# Interface mutations in a minibinder against a protein-tyrosine-phosphatase

The target is a protein-tyrosine-phosphatase from Pseudomonadota.

Target sequence: MTSAILFVCLGNICRSPAAEGVFRALAPNVRTDSAGTGGWHVGEPPYGAMQGAAQARGVDLSDLRARQFRTDDFTRFDLIIAMDGQNLRDIEALRPKGNATPLRLFTDYAPDAGMDHVPDPYYTRDFDGTLDLIERAARGLCATL

Starting 72-residue minibinder: MTELERRAMAFFFELHARGEPLTDEEQGRHMRAFVRRFLAEQGEDPNDTDLVQEHFEVVLMVLFYLRKNYFQ

Predicted structure:
Amino acid sequence: MTSAILFVCLGNICRSPAAEGVFRALAPNVRTDSAGTGGWHVGEPPYGAMQGAAQARGVDLSDLRARQFRTDDFTRFDLIIAMDGQNLRDIEALRPKGNATPLRLFTDYAPDAGMDHVPDPYYTRDFDGTLDLIERAARGLCATL
Amino acid sequence: MTELERRAMAFFFELHARGEPLTDEEQGRHMRAFVRRFLAEQGEDPNDTDLVQEHFEVVLMVLFYLRKNYFQ
């Protein structure tokens, strides 16, 4: 039974906190968290434009703070979700020997979207498009539980 | 190239020249202190979280550029 899910992106200020906020609203019985493969933003709230776009959809991210992904996350969570292929490779590089915790791309849960990653809206400037994809993938993930 | 980008480059070359290994978190703290100082010098509010975050992202892009082209 999947009871704890971790969402991971690079900085933990855009994609993964948005995924955390969206998913925890859909599946409140699942322990949900997010982290970044990089630590430059540790302690920071989500990017202001991402908070604004999420809030417009009724999703409050204001309580979230960036943290760096840790090796013990492989044992603290039942499923780890990466936002893109680079995130997936960086997370996999930290896997302890013998650990089998599932690591999946978030877009695997929205196959009809035709995407192999969640675009980083800091660079695309498309926060709403990123949230649309996140919501689709979150619903798909929720359906598997 | 903007004034922020020019000064960020100089900041990173100076930090790199010190030769101290830094974690991402330690480097982030140095970068944030630099951003706040830059904002204050420009007459902006260094405690404006959104403004700091926006400038920090530009500085972080400069770091990635320098790591790819000049640093290991």

All structures and rankings here come from computational prediction, not from binding measurements.

## Round 1: D24S/G28M

Both mutations lie in binder helix 2, where D24 rests against target G39 and W40 and hydrogen-bonds to the G39 backbone, while G28 grazes W40. The variant ranks far worse than the starting design, which remains the template. No reliable binding mode is predicted. Serine may reach too little of the target, or methionine may crowd W40.

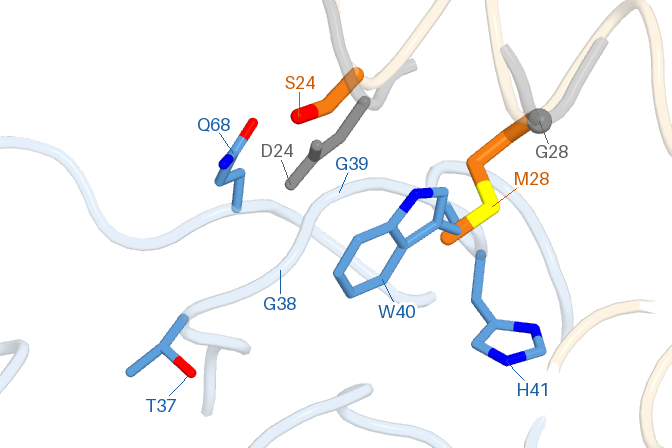
D24S/G28M overlaid on the template's pose, with old side chains gray, new ones orange and target residues, including G39 and W40, blue. The close-ups each come from a single predicted structure, whose polar contacts are dashed; a bond that most other predictions lack is treated as absent in the text.

## Round 2: D24E/R67L

D24E lengthens the acid beside target G39 and W40, and R67L replaces a helix 3 arginine that only brushes W40. The pair ranks better and becomes the template. Binder E24 keeps the aspartate's contacts and adds a hydrogen bond to target Q68, whereas L67 has no persistent partner on the target. The longer reach of glutamate may help, though neither mutation is tested alone.

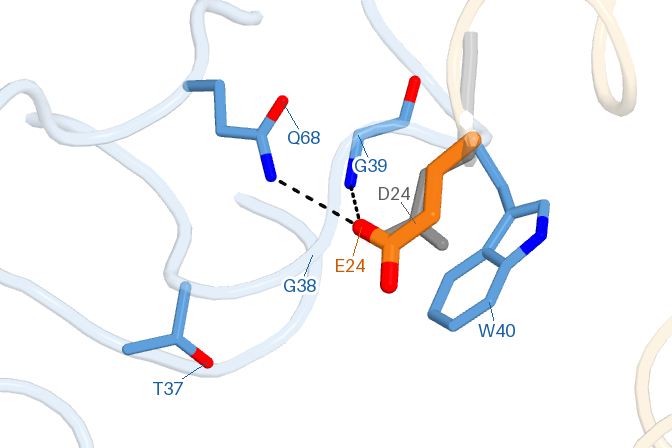
D24E beside target G39, W40 and Q68.

## Round 3: Q53S/F56R

In binder helix 3, Q53 hydrogen-bonds to the backbone of target P45 and G48 and lies against Y47, while F56 meets target W40 and H41. Replacing both gives a far worse ranking. The complex is no longer modelled with confidence. Serine is probably too short to reach that backbone, and arginine brings charge to a site that may prefer an aromatic ring.

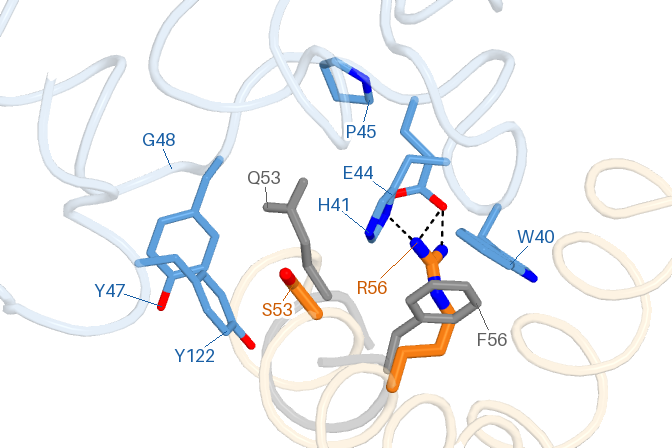
Q53S/F56R with target W40, H41, P45, Y47 and G48.

## Round 4: F56V

Valine replaces the binder ring that contacts target W40 and H41. This mutation alone ranks far worse, leaving the binder without a dependable placement. Since valine is also nonpolar, the position appears to need the size or flat face of phenylalanine. Loss of that ring could also account for round 3.

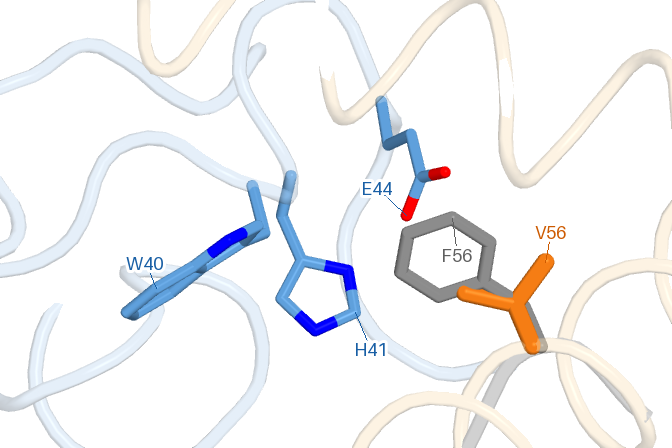
F56V overlaid on the template's pose, near target W40, H41 and E44.

## Round 5: M61Q

Binder M61, in helix 3, leans on target Y122 and Y123. With glutamine in its place the design ranks about the same, and the template keeps methionine. Q61 hydrogen-bonds to target Y123, which may offset the lost nonpolar contact, as tyrosine can accept either kind of partner.

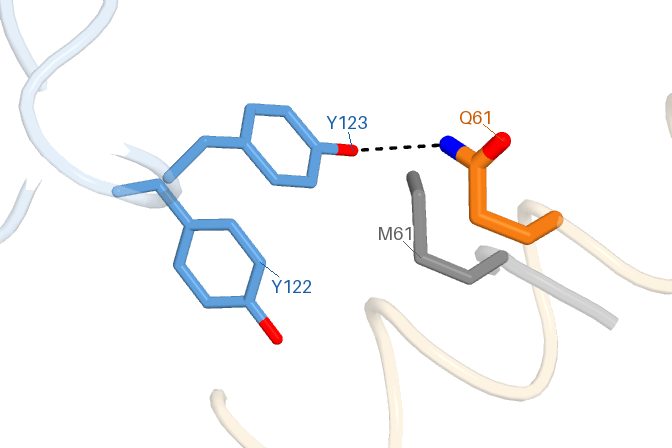
M61Q next to target Y122 and Y123.

## Round 6: E25N/L63V

Two binder side chains are shortened: E25 in helix 2, which touches target V42, and L63 in helix 3, which touches target W40. The result ranks far worse. No convincing complex emerges, so new contacts cannot be assigned. Reduced coverage of V42 or W40 is a plausible cause, but the two mutations cannot be separated.

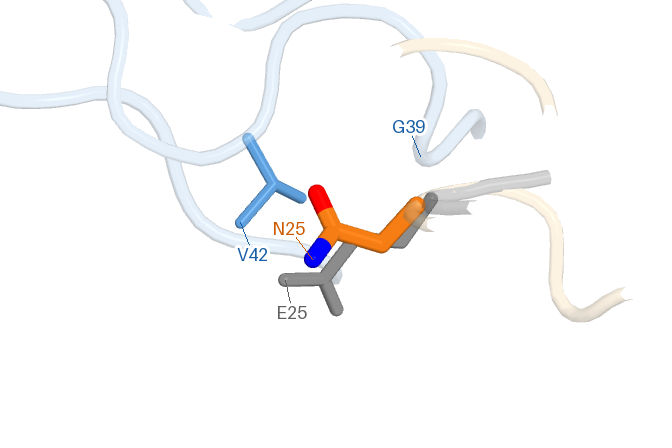
E25N overlaid on the template's pose, near target G39 and V42.

## Round 7: Q27Y/R32T

In binder helix 2, Q27 hydrogen-bonds to target W40, while R32 bonds to the W40 backbone and forms a salt bridge with target E44. The double mutant ranks far worse, and its position on the target is uncertain. Threonine has neither the charge nor the length to replace arginine, a likely cost, although the bulky tyrosine may also interfere.

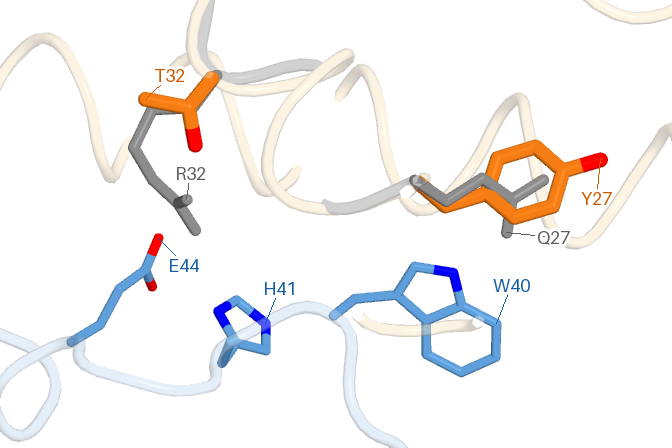
Q27Y/R32T overlaid on the template's pose, with target W40, H41 and E44.

## Round 8: E57H/L63F

Rings replace two residues of binder helix 3, E57 against target Y122 and L63 against target W40. This design ranks far better and is carried forward as the template. H57 stays against Y122, while F63 makes no consistent target contact in this model. Elsewhere, binder L60 gains contact with Y122 and binder Q53 bonds to the backbone of target P46, but binder E24 loses its bond to target Q68. Histidine may suit the tyrosine ring and help seat the helix, though the gain belongs to the pair.

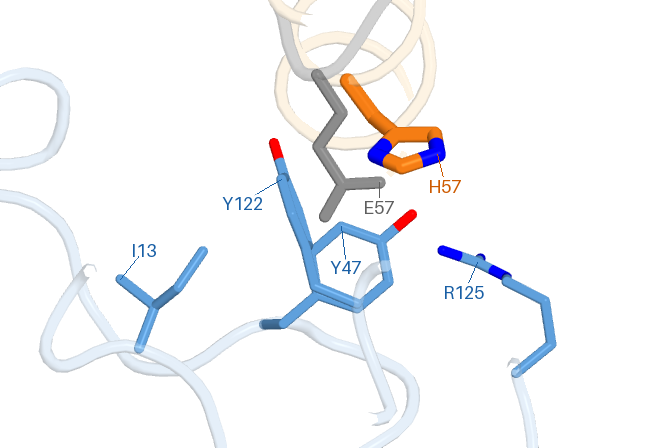
E57H among target I13, Y47, Y122 and R125.

## Round 9: H57K/F64R

Positive side chains replace binder H57, which contacts target Y122, and F64, further along helix 3 against target W40. The ranking is far worse. K57 touches Y122 and bonds to its backbone but sits near the like charge of target R125. R64 trades W40 for a hydrogen bond to target Y123, and binder L60 loses Y122. Repulsion and lost nonpolar contact probably outweigh the new bonds, which include one from binder E24 to W40.

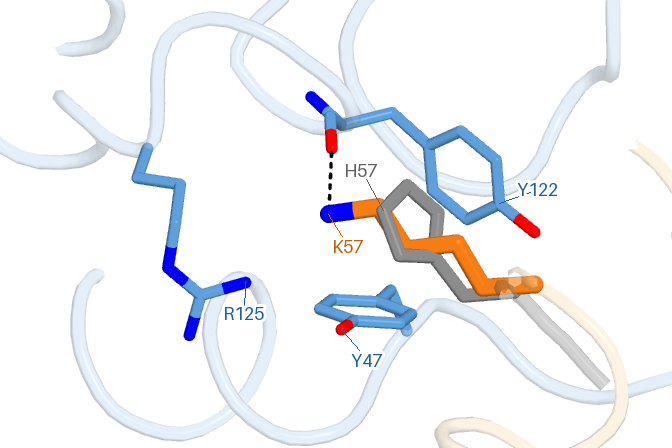
H57K with target Y47, Y122 and R125.

## Round 10: H57N

Asparagine replaces the binder histidine lying against target Y122. The single mutant ranks far worse. N57 still touches Y122 and even hydrogen-bonds to it, but binder L60 again loses its contact with that tyrosine. The fit of the histidine ring seems to matter more here than an added polar bond.

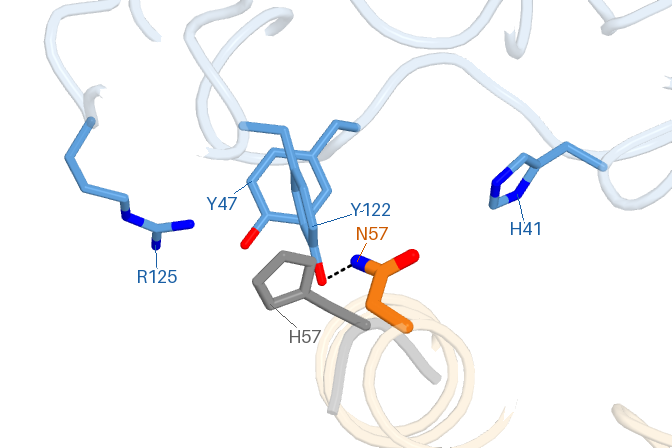
H57N near target H41, Y47, Y122 and R125.

## Round 11: Q27H/F64Y

Both binder positions face target W40, with Q27 only skimming it in the current template and F64 resting on it. Together the mutations rank far worse. H27 and Y64 both lie against W40, so the contacts do not explain the drop. Burying the tyrosine hydroxyl could carry a cost, but this is conjecture.

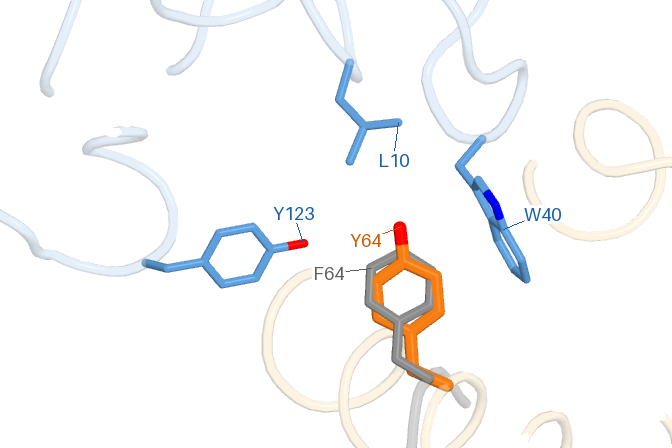
F64Y with target L10, W40 and Y123.

## Round 12: E24A/E25F

Nonpolar residues replace binder E24, which contacts target G39 and W40 and bonds to the G39 backbone, and binder E25, which meets target V42. The variant ranks worse. A24 and F25 touch the same neighbours, but the backbone bond is gone. That loss may be responsible, despite new bonds from binder E54 to target Y47 and R125, although F25 could contribute too.

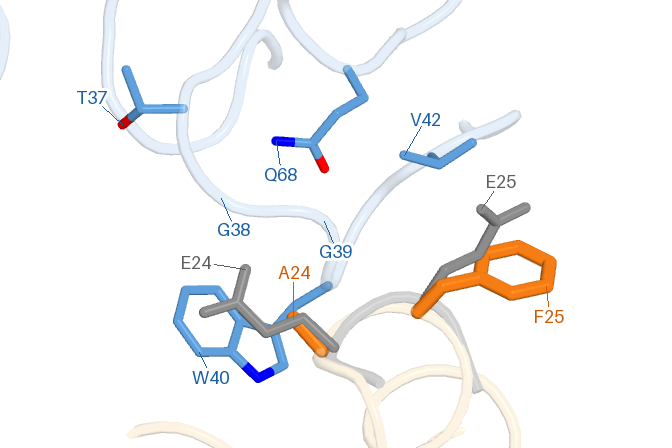
E24A/E25F beside target G39, W40, V42 and Q68.

## Round 13: G28F/R32E

G28F adds a ring where the binder's glycine just reaches target W40. R32E reverses the charge of the binder residue that engages target E44 and the W40 backbone. A far worse ranking follows, with no trustworthy bound arrangement. Glutamate would be expected to repel E44, and phenylalanine may lack room, echoing rounds 7 and 1 respectively.

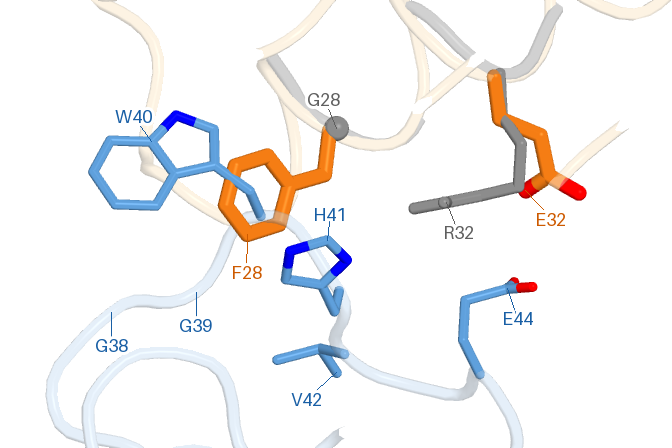
G28F/R32E overlaid on the template's pose, near target G39, W40 and E44.

## Round 14: H57R

Arginine takes the place of binder H57 against target Y122. The design ranks worse. R57 keeps that contact and bonds to the Y122 backbone, but also presses against positively charged target R125. Binder E54 gains a salt bridge to R125 and a hydrogen bond to target Y47. These may soften the cost of losing the ring and bringing like charges together.

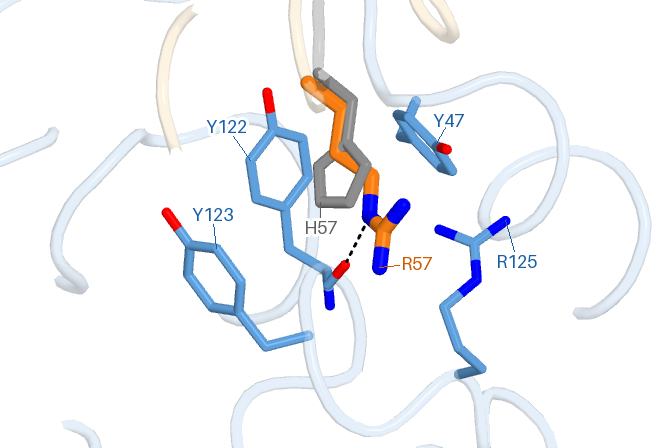
H57R with target Y47, Y122, Y123 and R125.

## Round 15: D50N

Binder D50, in helix 3, makes only glancing contact with target G48. Changing it to the corresponding amide ranks better, and the variant becomes the template. N50 is just as peripheral, so the contacts offer no explanation. Removing a negative charge might favor the local electrostatics or conformation.

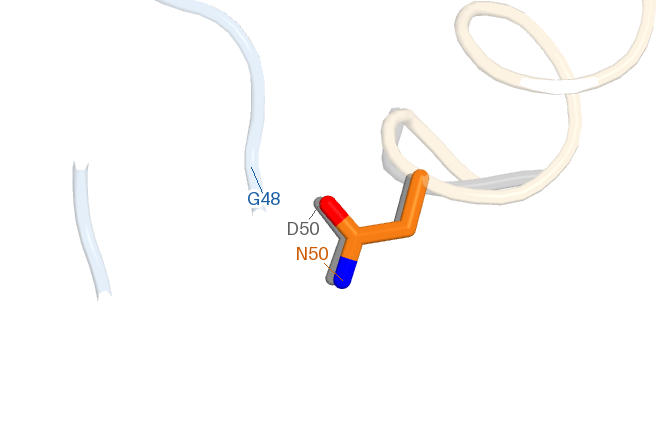
D50N beside target G48.

## Round 16: M31V

Binder M31 extends from helix 2 to lie against target W40. Valine at this position ranks worse, so methionine stays. V31 has no lasting contact with the target, suggesting that it is too short to reach the tryptophan. New interactions from binder E54 to target Y47 and R125 apparently do not compensate.

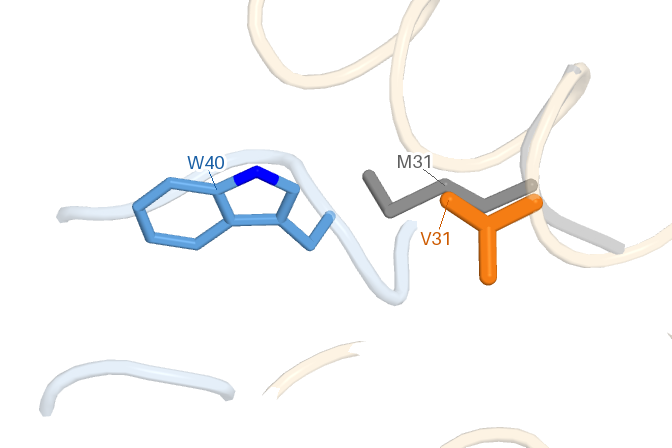
M31V next to target W40.

## Final design and target preferences

The best design, from round 15, carries D24E/D50N/E57H/L63F/R67L. It ranks far better than the start, and its interface is predicted with confidence.

Final sequence: MTELERRAMAFFFELHARGEPLTEEEQGRHMRAFVRRFLAEQGEDPNDTNLVQEHFHVVLMVFFYLLKNYFQ

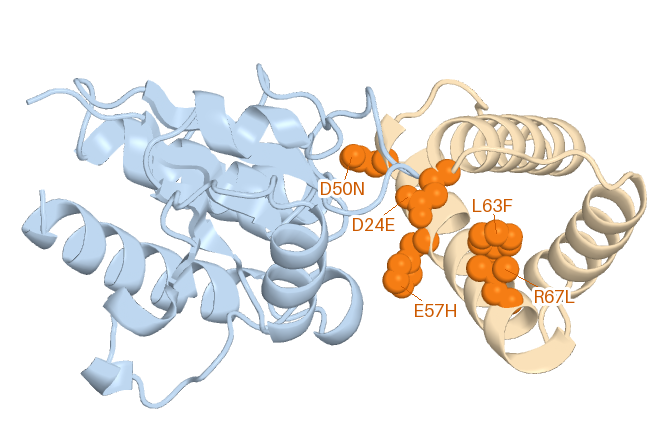
The final complex, with the target pale blue, the binder pale orange and side chains that differ from the start as orange spheres.

The predictions favor a binder that surrounds target W40 and H41 with large nonpolar side chains. In the final model, binder M31, L60, F63 and F64 cover W40, Q27 hydrogen-bonds to it, and F56 lies against H41. Single mutations to valine support a long side chain at binder position 31 and, more strongly, a large ring at 56.

At target Y122, histidine is the favored residue among those tried at binder position 57, with L60 alongside. Asparagine and arginine each rank lower despite adding hydrogen bonds. Binder position 61, facing target Y123, accepts methionine or glutamine.

Around these aromatic contacts, the models favor long polar side chains that reach the target's backbone. Binder E24 bonds to the backbone of target G39 and also to Q68, binder R32 to the backbone of target W40 while pairing with E44, and binder Q53 to the backbone of target P45, P46 and G48. Binder E25 covers target V42, and neutral asparagine is preferred over aspartate at binder position 50.

The predictions disfavor shrinking the nonpolar residues around target W40 and H41, or placing a positive charge at binder position 57 beside target R125. Bulk at binder position 28, shorter side chains at 24, 32 or 53, and more polar replacements for F64 also look unfavorable, although that evidence comes mainly from paired mutations.